The target is large ribosomal subunit protein uL23 from the Terrabacteria group, with the sequence: MNIHEIIRRPILTEKSVRGNEAGKYTFEVAPGANKLAVKQAVEGIFSVQVRKVNVINIPGRVRRRGRYTYTSARMRKAIVTLAPGQKIDLESLT

The starting binder is a nanobody, numbered sequentially rather than by an antibody scheme: EVQLQASGGGLVQAGGSLRLSCAASRSVSSMINFGWYRQAPGKQRELVASINRSGNTLYPDSVKGRFAISRDNAENTVYLQMNSLKPEDTAVYYCNTFDRRFREFWGQGTQVTVSS

Here is the predicted structure of the unmutated complex.
């Protein structure tokens, strides 16, 4: 898998934004993206050194909307920990 | 979308220098980054330099200290200065960029050949 298919978008929640202060950044990534692929993609795109990557599959969940049920979409996310003193300016992406 | 045009490749003796250019069809300041990659025959494409919007750069150890990426917003051009070239630097060099929606755009390659 090459780097232009790896990073889909930043995930900006209250929890993930709190992590940014500790040098941790969360992204939705392509299905099947591994830690090395994510590390290389983040380093290439943002010109930062990546110390650690954790990848997480979020399974689809059965949800209810009134009397209807459906399965929410699956997602793969990555939590990227940068080397000390490194940061990503996510505000420039909005 | 953006179109990228890479140029400046050629044949050079070991120890020599070359400067590659990557002209962009849109303002370079509207992109989130620019990168230079290279691919030698039979090998995977690898990053050799990147620059983000803030001007921060990243280089792999194989080229650190020898290659320098820079950007000229007025000319809508990104450069790769390559010094102290070695035969192992022989490859096709490509520039790329990402927009704010993470769409990736690549230039055509330019051949760099370093003779011993």
């Amino acid at each position: 898998m090459n780097i232009h298919e790896i990073i889909r978008r930043p995930i900006l929640t209250e929890k993930s934004v709190r992590g940014n202060e500790a040098g941790k950044y969360t992204f939705e990534v392509a299905p099947g993206a591994n830690k090395l692929a994510v590390k290389q993609a983040v380093e290439g795109i943002f010109s930062v050194q990546v110390r650690k990557v954790n990848v997480i599959n979020i399974p689809g969940r059965v949800r209810r909307r009134g009397r209807y049920t459906y399965t929410s979409a699956r997602m793969r996310k990555a939590i990227v920990t940068l080397a000390p003193g490194q940061k990503i300016d996510l505000e420039s992406l909005t | 979308e953006v179109q990228l045009q890479a140029s400046g490749g050629g044949l050079v003796q070991a120890g020599g220098s070359l400067r590659l250019s990557c002209a962009a069809s849109r303002s370079v300041s509207s992109m989130i980054n620019f990168g230079w990659y290279r691919q030698a025959p039979g090998k995977q494409r690898e990053l050799v330099a990147s620059i983000n919007r803030s001007g921060n750069t990243l280089y792999p150890d194989s080229v650190k200290g020898r290659f320098a990426i820079s950007r000229d917003n007025a000319e809508n051009t990104v450069y790769l200065q390559m010094n102290s070239l070695k035969p192992e630097d022989t490859a096709v060099y490509y520039c790329n960029t990402f927009d704010r929606r993470f769409r990736e755009f690549w230039g055509q390659g330019t051949q760099v050949t370093v003779s011993s």

The site centers on the target's helical residues Glu43 to Phe46 and the loop residue Ser47. The binder's CDR2 hydrogen-bonds to this stretch and CDR1 rests on target Ile45 and Leu93, while CDR3 spans target residues from His4 and Arg9 to Ser92 and Leu93. Every structure and effect described here is computed, and none rests on a binding measurement. Each design is compared with the parent sequence, the best one up to that point.

The first design has leucine in place of Asn52 and methionine in place of Phe102. Asn52, in CDR2, hydrogen-bonds to the target's Phe46 backbone and Ser47; Phe102, in CDR3, lies against target Ile7, Arg9, Pro10, Phe46 and Leu93. The pair is predicted to impair binding greatly. No reliable complex emerges, and either a lost amide hydrogen bond or altered packing could be responsible.

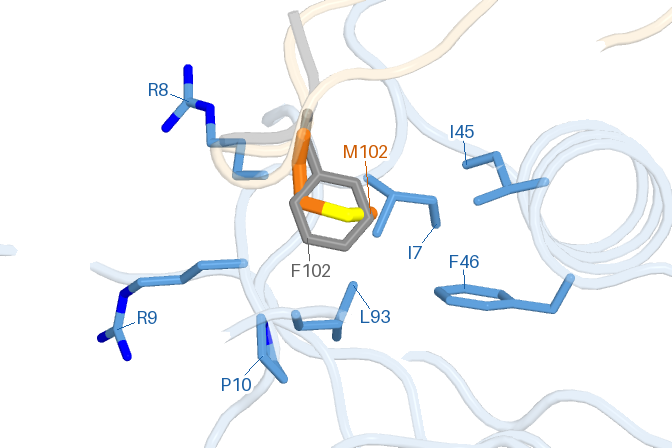
Methionine (orange) in place of Phe102 (gray), with target residues in blue, including Arg9, Phe46 and Leu93. Throughout, dashed lines are the polar contacts of just the one model drawn; some don't hold up in repeat predictions, and the text doesn't count them.

The next design puts serine in place of Thr57, which grazes target Ser47 from CDR2, and lysine in place of Phe98, which rests on target His4 and Ile45 from CDR3. It is computed to be unfavorable. Ser57 makes no lasting contact, while Lys98 keeps Ile45 and hydrogen-bonds to the target's Gly44 backbone. That bond may not repay the cost of holding a charge beside a nonpolar side chain.

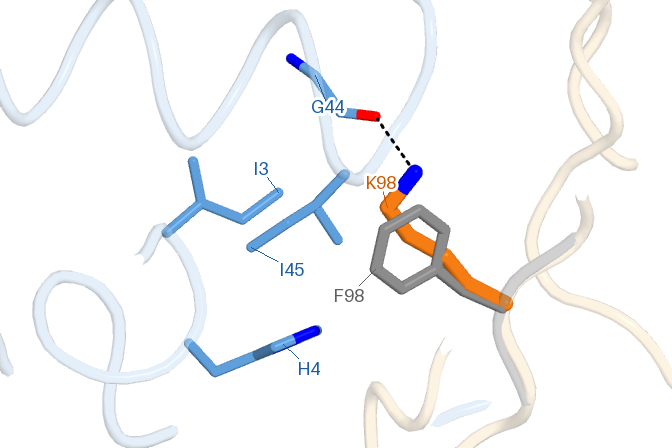
Lysine in place of Phe98 near target His4, Gly44 and Ile45, with the parent laid onto the new pose.

Leucine in place of Asn96 alters a CDR3 residue with no persistent target contact. The substitution is disfavored by the calculation. Leu96 also stays clear of the target, and the contacts do not explain the result.

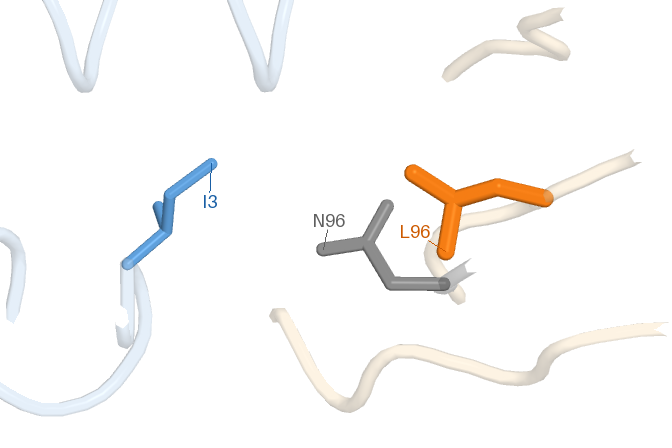
Leucine in place of Asn96, shown with target Ile3.

Tyrosine in place of Ile32, a CDR1 residue lying on target Ile45 and Leu93, is combined with glycine in place of Asn96. This design is computed to be highly unfavorable. Its position on the target is uncertain; the tyrosine may be too bulky for the hydrophobic patch, or the glycine may loosen the base of CDR3.

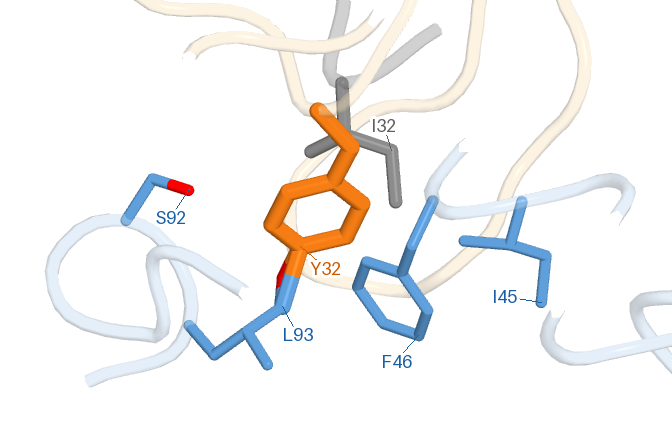
Tyrosine in place of Ile32, near target Ile45, Phe46, Ser92 and Leu93.

Another design has serine in place of Asn56, which brushes target Ser47 from CDR2, and methionine in place of Phe98, the ring against target His4 and Ile45. It is predicted to impair binding. Ser56 remains marginal, and Met98 keeps Ile45 but trades His4 for target Ile3. The binder's Ile32 loses Ile45 and its Phe102 loses target Arg9, suggesting that the surrounding packing is disturbed.

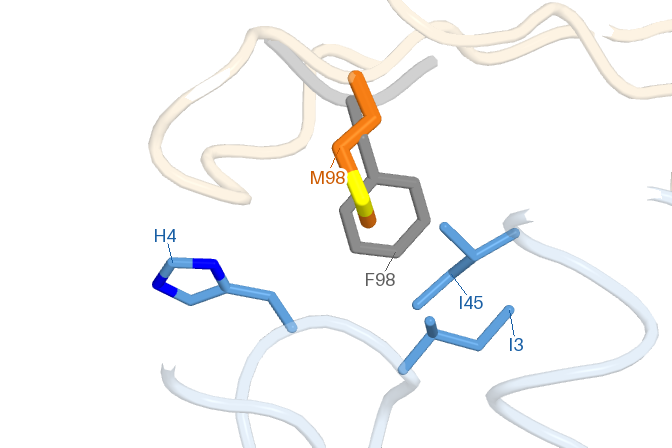
Methionine in place of Phe98, near target Ile3, His4 and Ile45.

Tryptophan in place of Asn96 accompanies asparagine in place of Arg100, a CDR3 residue that hydrogen-bonds to the target's Ser92 backbone. The calculation strongly disfavors the pair and yields no dependable pose. Either substitution could be at fault, although every design that replaces Asn96 loses ground, hinting that this residue supports the loop's shape.

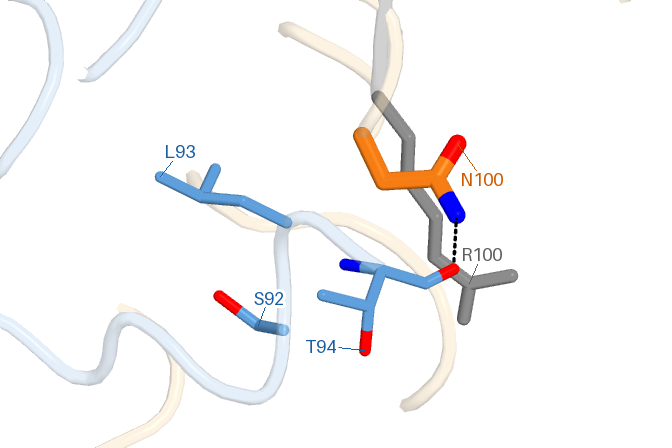
Asparagine in place of Arg100, near target Ser92, Leu93 and Thr94.

Next come threonine in place of Ser50 and arginine in place of Phe102. Ser50, in CDR2, sits against target Gly44 and hydrogen-bonds to target Ser47, while Phe102 covers the patch around target Phe46. The design is predicted to impair binding severely, and its interface cannot be assigned. An added methyl group may crowd the helix, and arginine would bring a positive charge to a largely nonpolar surface beside target Arg9.

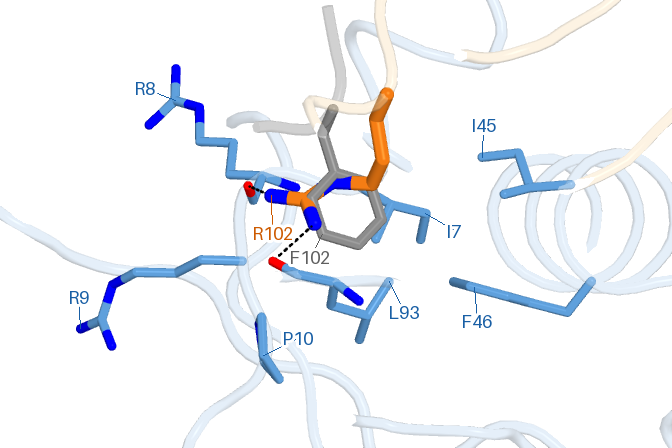
Arginine in place of Phe102, near target Ile7, Arg9, Phe46 and Leu93.

Glycine in place of Asn33 is paired with phenylalanine in place of Leu58. Asn33, in CDR1, hydrogen-bonds to the backbone of target Gly44 and Ile45; Leu58, in CDR2, leans on target Glu43 and Ser47. The design is computed to be favorable and becomes the parent sequence. Gly33 only grazes Ile45, but Phe58 extends to target Gln49, and Glu43 gains packing from the binder's Leu47 and a hydrogen bond to its backbone from the binder's Ser50. The broader ring, a closer seating allowed by glycine, or both may outweigh the lost hydrogen bonds.

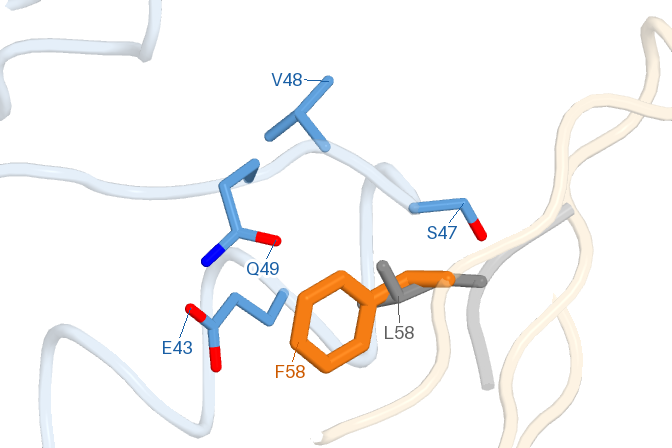
Phenylalanine in place of Leu58, near target Glu43, Ser47, Val48 and Gln49.

The following design has alanine in place of Phe102 and tyrosine in place of Phe105. Phe102 now touches target Ile7 through Pro10, Ile45, Phe46 and Leu93, whereas Phe105 scarcely reaches target Met1. The pair is strongly disfavored by the calculation. Ala102 only brushes target His4, and Tyr105 has no stable contact. The likeliest cause is that a methyl group leaves bare the hydrophobic patch that Phe102 covers.

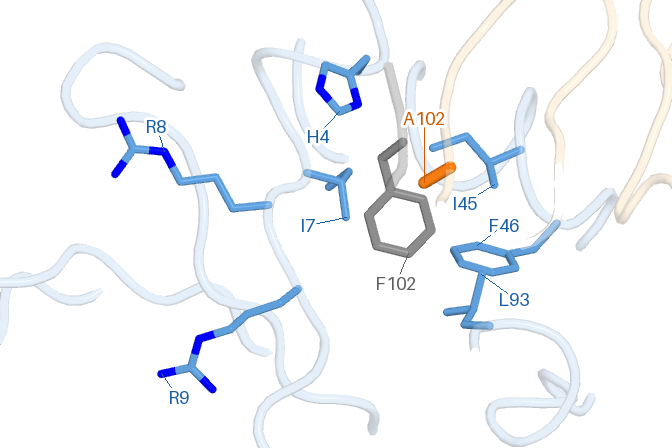
Alanine in place of Phe102, shown with target His4, Arg9, Phe46 and Leu93.

Isoleucine in place of Phe34, a CDR1 residue in faint contact with target Gly44, comes with tyrosine in place of Asn52, the partner of target Phe46 and Ser47. The result is computed to be very unfavorable, with no well-defined complex. Tyrosine may not fit where the small amide approaches the target backbone, and replacing Phe34 could disturb the nanobody's own core.

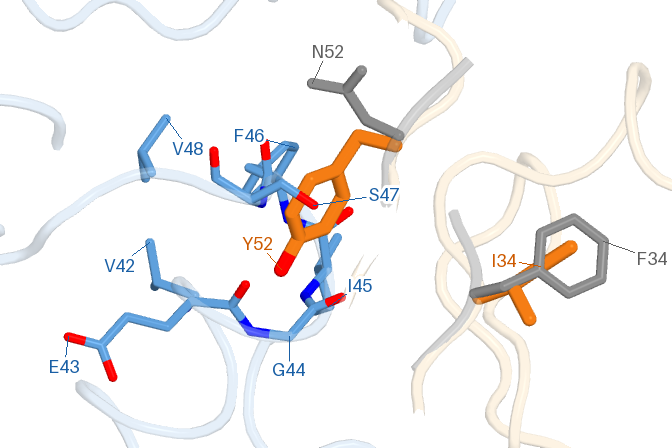
Tyrosine in place of Asn52 and isoleucine in place of Phe34, laid onto the parent's pose beside target Val42 to Val48.

Glycine in place of Phe58 and serine in place of Phe102 exchange the rings that lie on target Glu43, Ser47 and Gln49 and on the Phe46 patch, respectively. The design is predicted to impair binding greatly. The binder finds no settled position, plausibly because both CDR2 and CDR3 give up nonpolar surface.

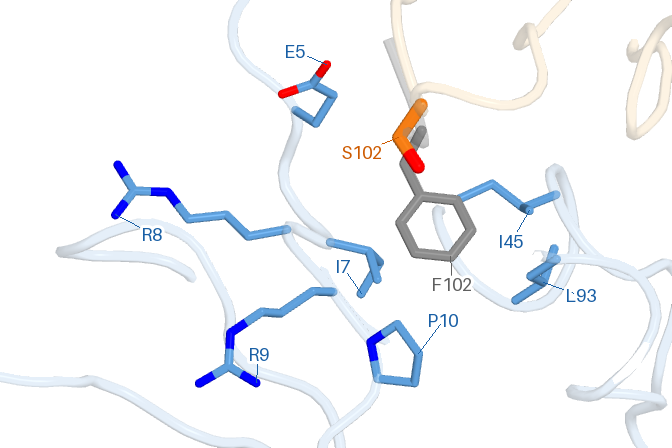
Serine in place of Phe102, laid onto the parent's pose near target Ile7, Arg9, Ile45 and Leu93.

Arginine in place of Ser50 is tried with leucine in place of Arg100. In this parent sequence, Ser50 rests on target Gly44 and hydrogen-bonds to target Glu43 and Ser47, while Arg100 merely skims target Leu93 and Thr94. The calculation heavily disfavors the design. No trustworthy pose results, but the close approach at position 50 probably leaves no room for arginine.

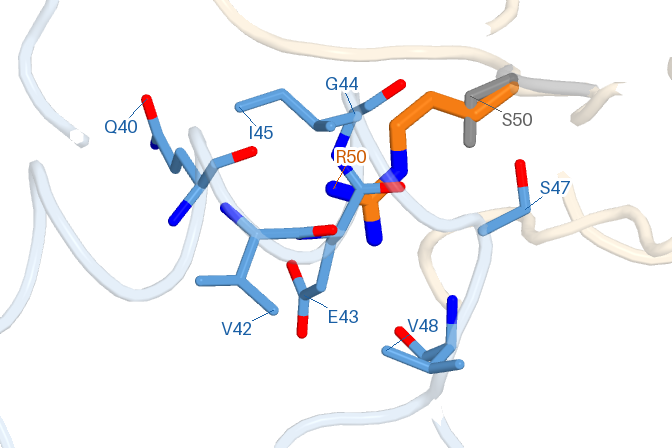
Arginine in place of Ser50, laid onto the parent's pose near target Glu43, Gly44 and Ser47.

Phenylalanine in place of Ser50, at the same contact with target Gly44, is joined by methionine in place of Glu104, a CDR3 residue lightly touching target Asn2, Ile3 and Glu5. This is computed to be highly unfavorable, and the binding mode is unresolved. A phenyl ring cannot reproduce the serine's hydroxyl hydrogen bonds and would likely collide with the helix.

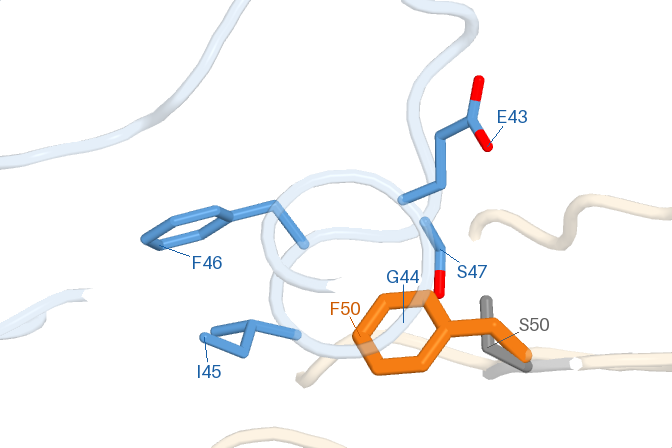
Phenylalanine in place of Ser50, laid onto the parent's pose beside target Glu43 to Ser47.

Leucine in place of Phe58 restores the starting residue against target Glu43, Ser47 and Gln49, while histidine in place of Arg100 alters the light contact with target Leu93 and Thr94. The design is disfavored by the calculation. Leu58 keeps the ring's partners and adds target Val48, and His100 grazes Leu93, but the binder's Leu47 loses target Gly44 and its Phe102 loses target Arg8. The flat ring may seat the binder better, although the histidine could equally account for the decline.

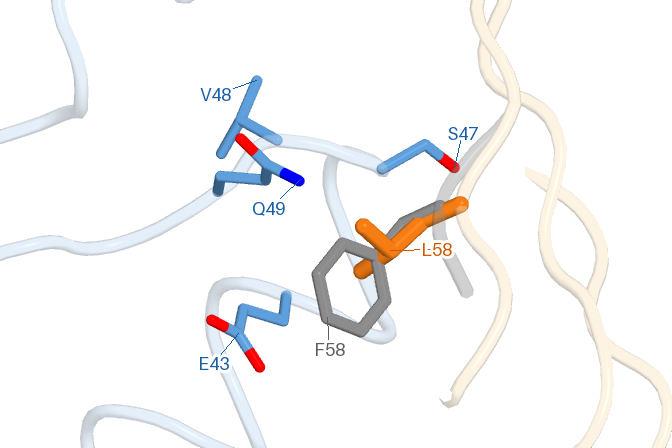
Leucine in place of Phe58, near target Glu43, Ser47, Val48 and Gln49.

Aspartate in place of Phe98 changes only the side chain lying on target Ile45. It is predicted to impair binding. Asp98 still meets Ile45, so the probable cost is stripping water from a carboxylate against a nonpolar partner.

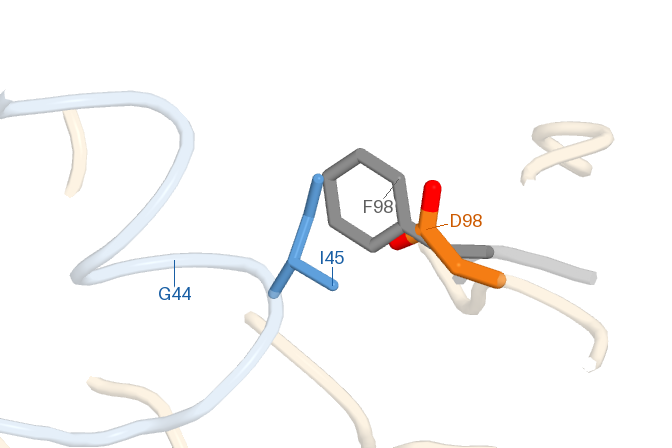
Aspartate in place of Phe98, beside target Gly44 and Ile45.

Threonine in place of Ser50 and threonine in place of Asn52 alter the CDR2 hydrogen bonds to target Glu43, Phe46 and Ser47. The pair is strongly disfavored by the calculation, which cannot place the binder reliably. Both positions remain polar, so this region seems to depend on exact side-chain shape as well as hydrogen-bonding ability.

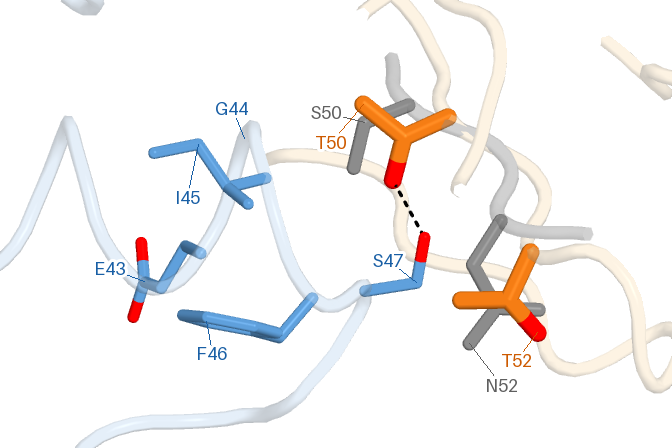
Threonine in place of both Ser50 and Asn52, beside target Glu43 to Ser47.

Arginine in place of Asn56 lengthens a CDR2 side chain that hardly reaches target Ser47. It is predicted to improve binding and is carried into the parent sequence. Arg56 hydrogen-bonds to the backbone of target Phe46, Ser47 and Lys87, and the binder's framework residues Arg45 and Leu47 gain backbone hydrogen bonds to target Gln40. The long side chain and its guanidinium group probably reach carbonyl oxygens beyond the range of asparagine or serine.

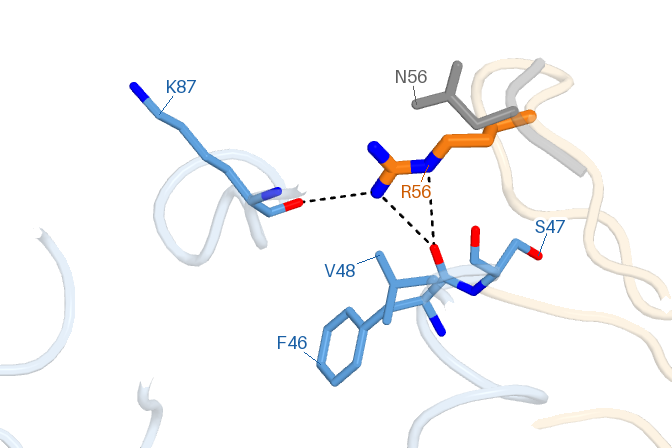
Arginine in place of Asn56, near target Phe46, Ser47, Val48 and Lys87.

Histidine in place of Phe98 is combined with leucine in place of Phe102. Here Phe98 rests on target Gly44 and Ile45, and Phe102 on target Ile7, Arg9, Pro10, Ile45, Phe46 and Leu93. The design is favored by the calculation, and both substitutions enter the parent sequence. His98 keeps Ile45, and Leu102 keeps Arg9, Phe46 and Leu93. The binder's Arg100 gains hydrogen bonds to the backbone of target Ser92 and Thr94 and its Tyr37 meets target Gln40, although Arg56 loses some hydrogen bonding. Somewhat smaller side chains may let CDR3 settle against the target's C-terminal end while still covering the hydrophobic patch, but neither substitution can be credited alone.

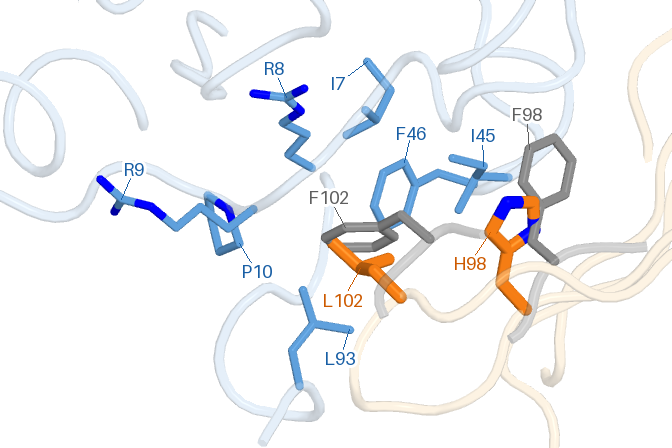
Leucine in place of Phe102 and histidine in place of Phe98, near target Arg9, Ile45, Phe46 and Leu93.

Glycine in place of Glu104 changes a residue that now lies against target Glu5 and hydrogen-bonds to it through the binder's backbone. The substitution is computed to be roughly neutral and is not retained. Gly104 has no lasting contact and Arg100 loses its bond to target Ser92, while the binder's Trp106 gains packing on target His4. These changes may cancel, or this edge of the interface may contribute little.

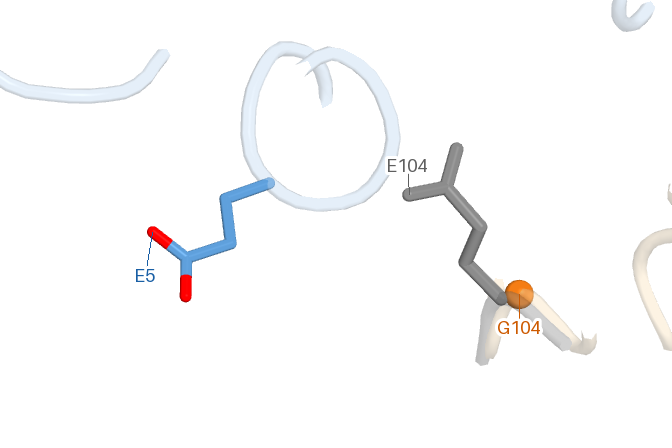
Glycine in place of Glu104, shown with target Glu5.

The best design overall carries Gly33, Arg56, Phe58, His98 and Leu102. It is predicted to bind far better than the starting nanobody, and its interface is modelled with confidence.

Its sequence is: EVQLQASGGGLVQAGGSLRLSCAASRSVSSMIGFGWYRQAPGKQRELVASINRSGRTFYPDSVKGRFAISRDNAENTVYLQMNSLKPEDTAVYYCNTHDRRLREFWGQGTQVTVSS

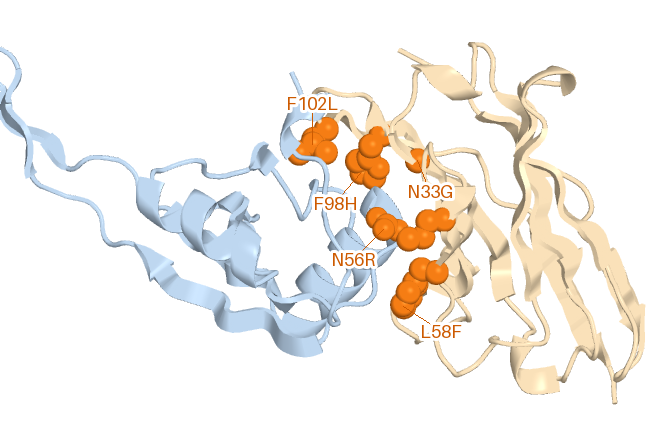
The whole final complex, with the target in pale blue, the binder in pale orange and the substituted side chains as orange spheres.

The predictions favor a binder whose CDR2 fits closely against target Glu43 to Ser47. Ser50 and Asn52 supply small, precisely shaped hydrogen-bonding groups there, and every design replacing either fares far worse, though always with a second substitution present. Arginine at binder position 56, reaching the backbone of target Ser47 and Lys87, is the only substitution favored on its own. Phenylalanine at 58, lying across target Glu43, Ser47 and Gln49, is favored together with glycine at 33.

Over target Ile45, Phe46 and Leu93, the predictions favor nonpolar cover from the binder's Ile32 and a sizeable hydrophobic residue at 102, with a ring at 98; leucine at 102 with histidine at 98 is the best pairing examined. Arg100 is best kept for its bonds to the target's C-terminal backbone, as is Asn96 despite its lack of contacts, whereas Glu104 appears dispensable. The calculations argue against bulk or branching at 50 and 52, lysine or aspartate at 98, and a tiny or charged side chain at 102.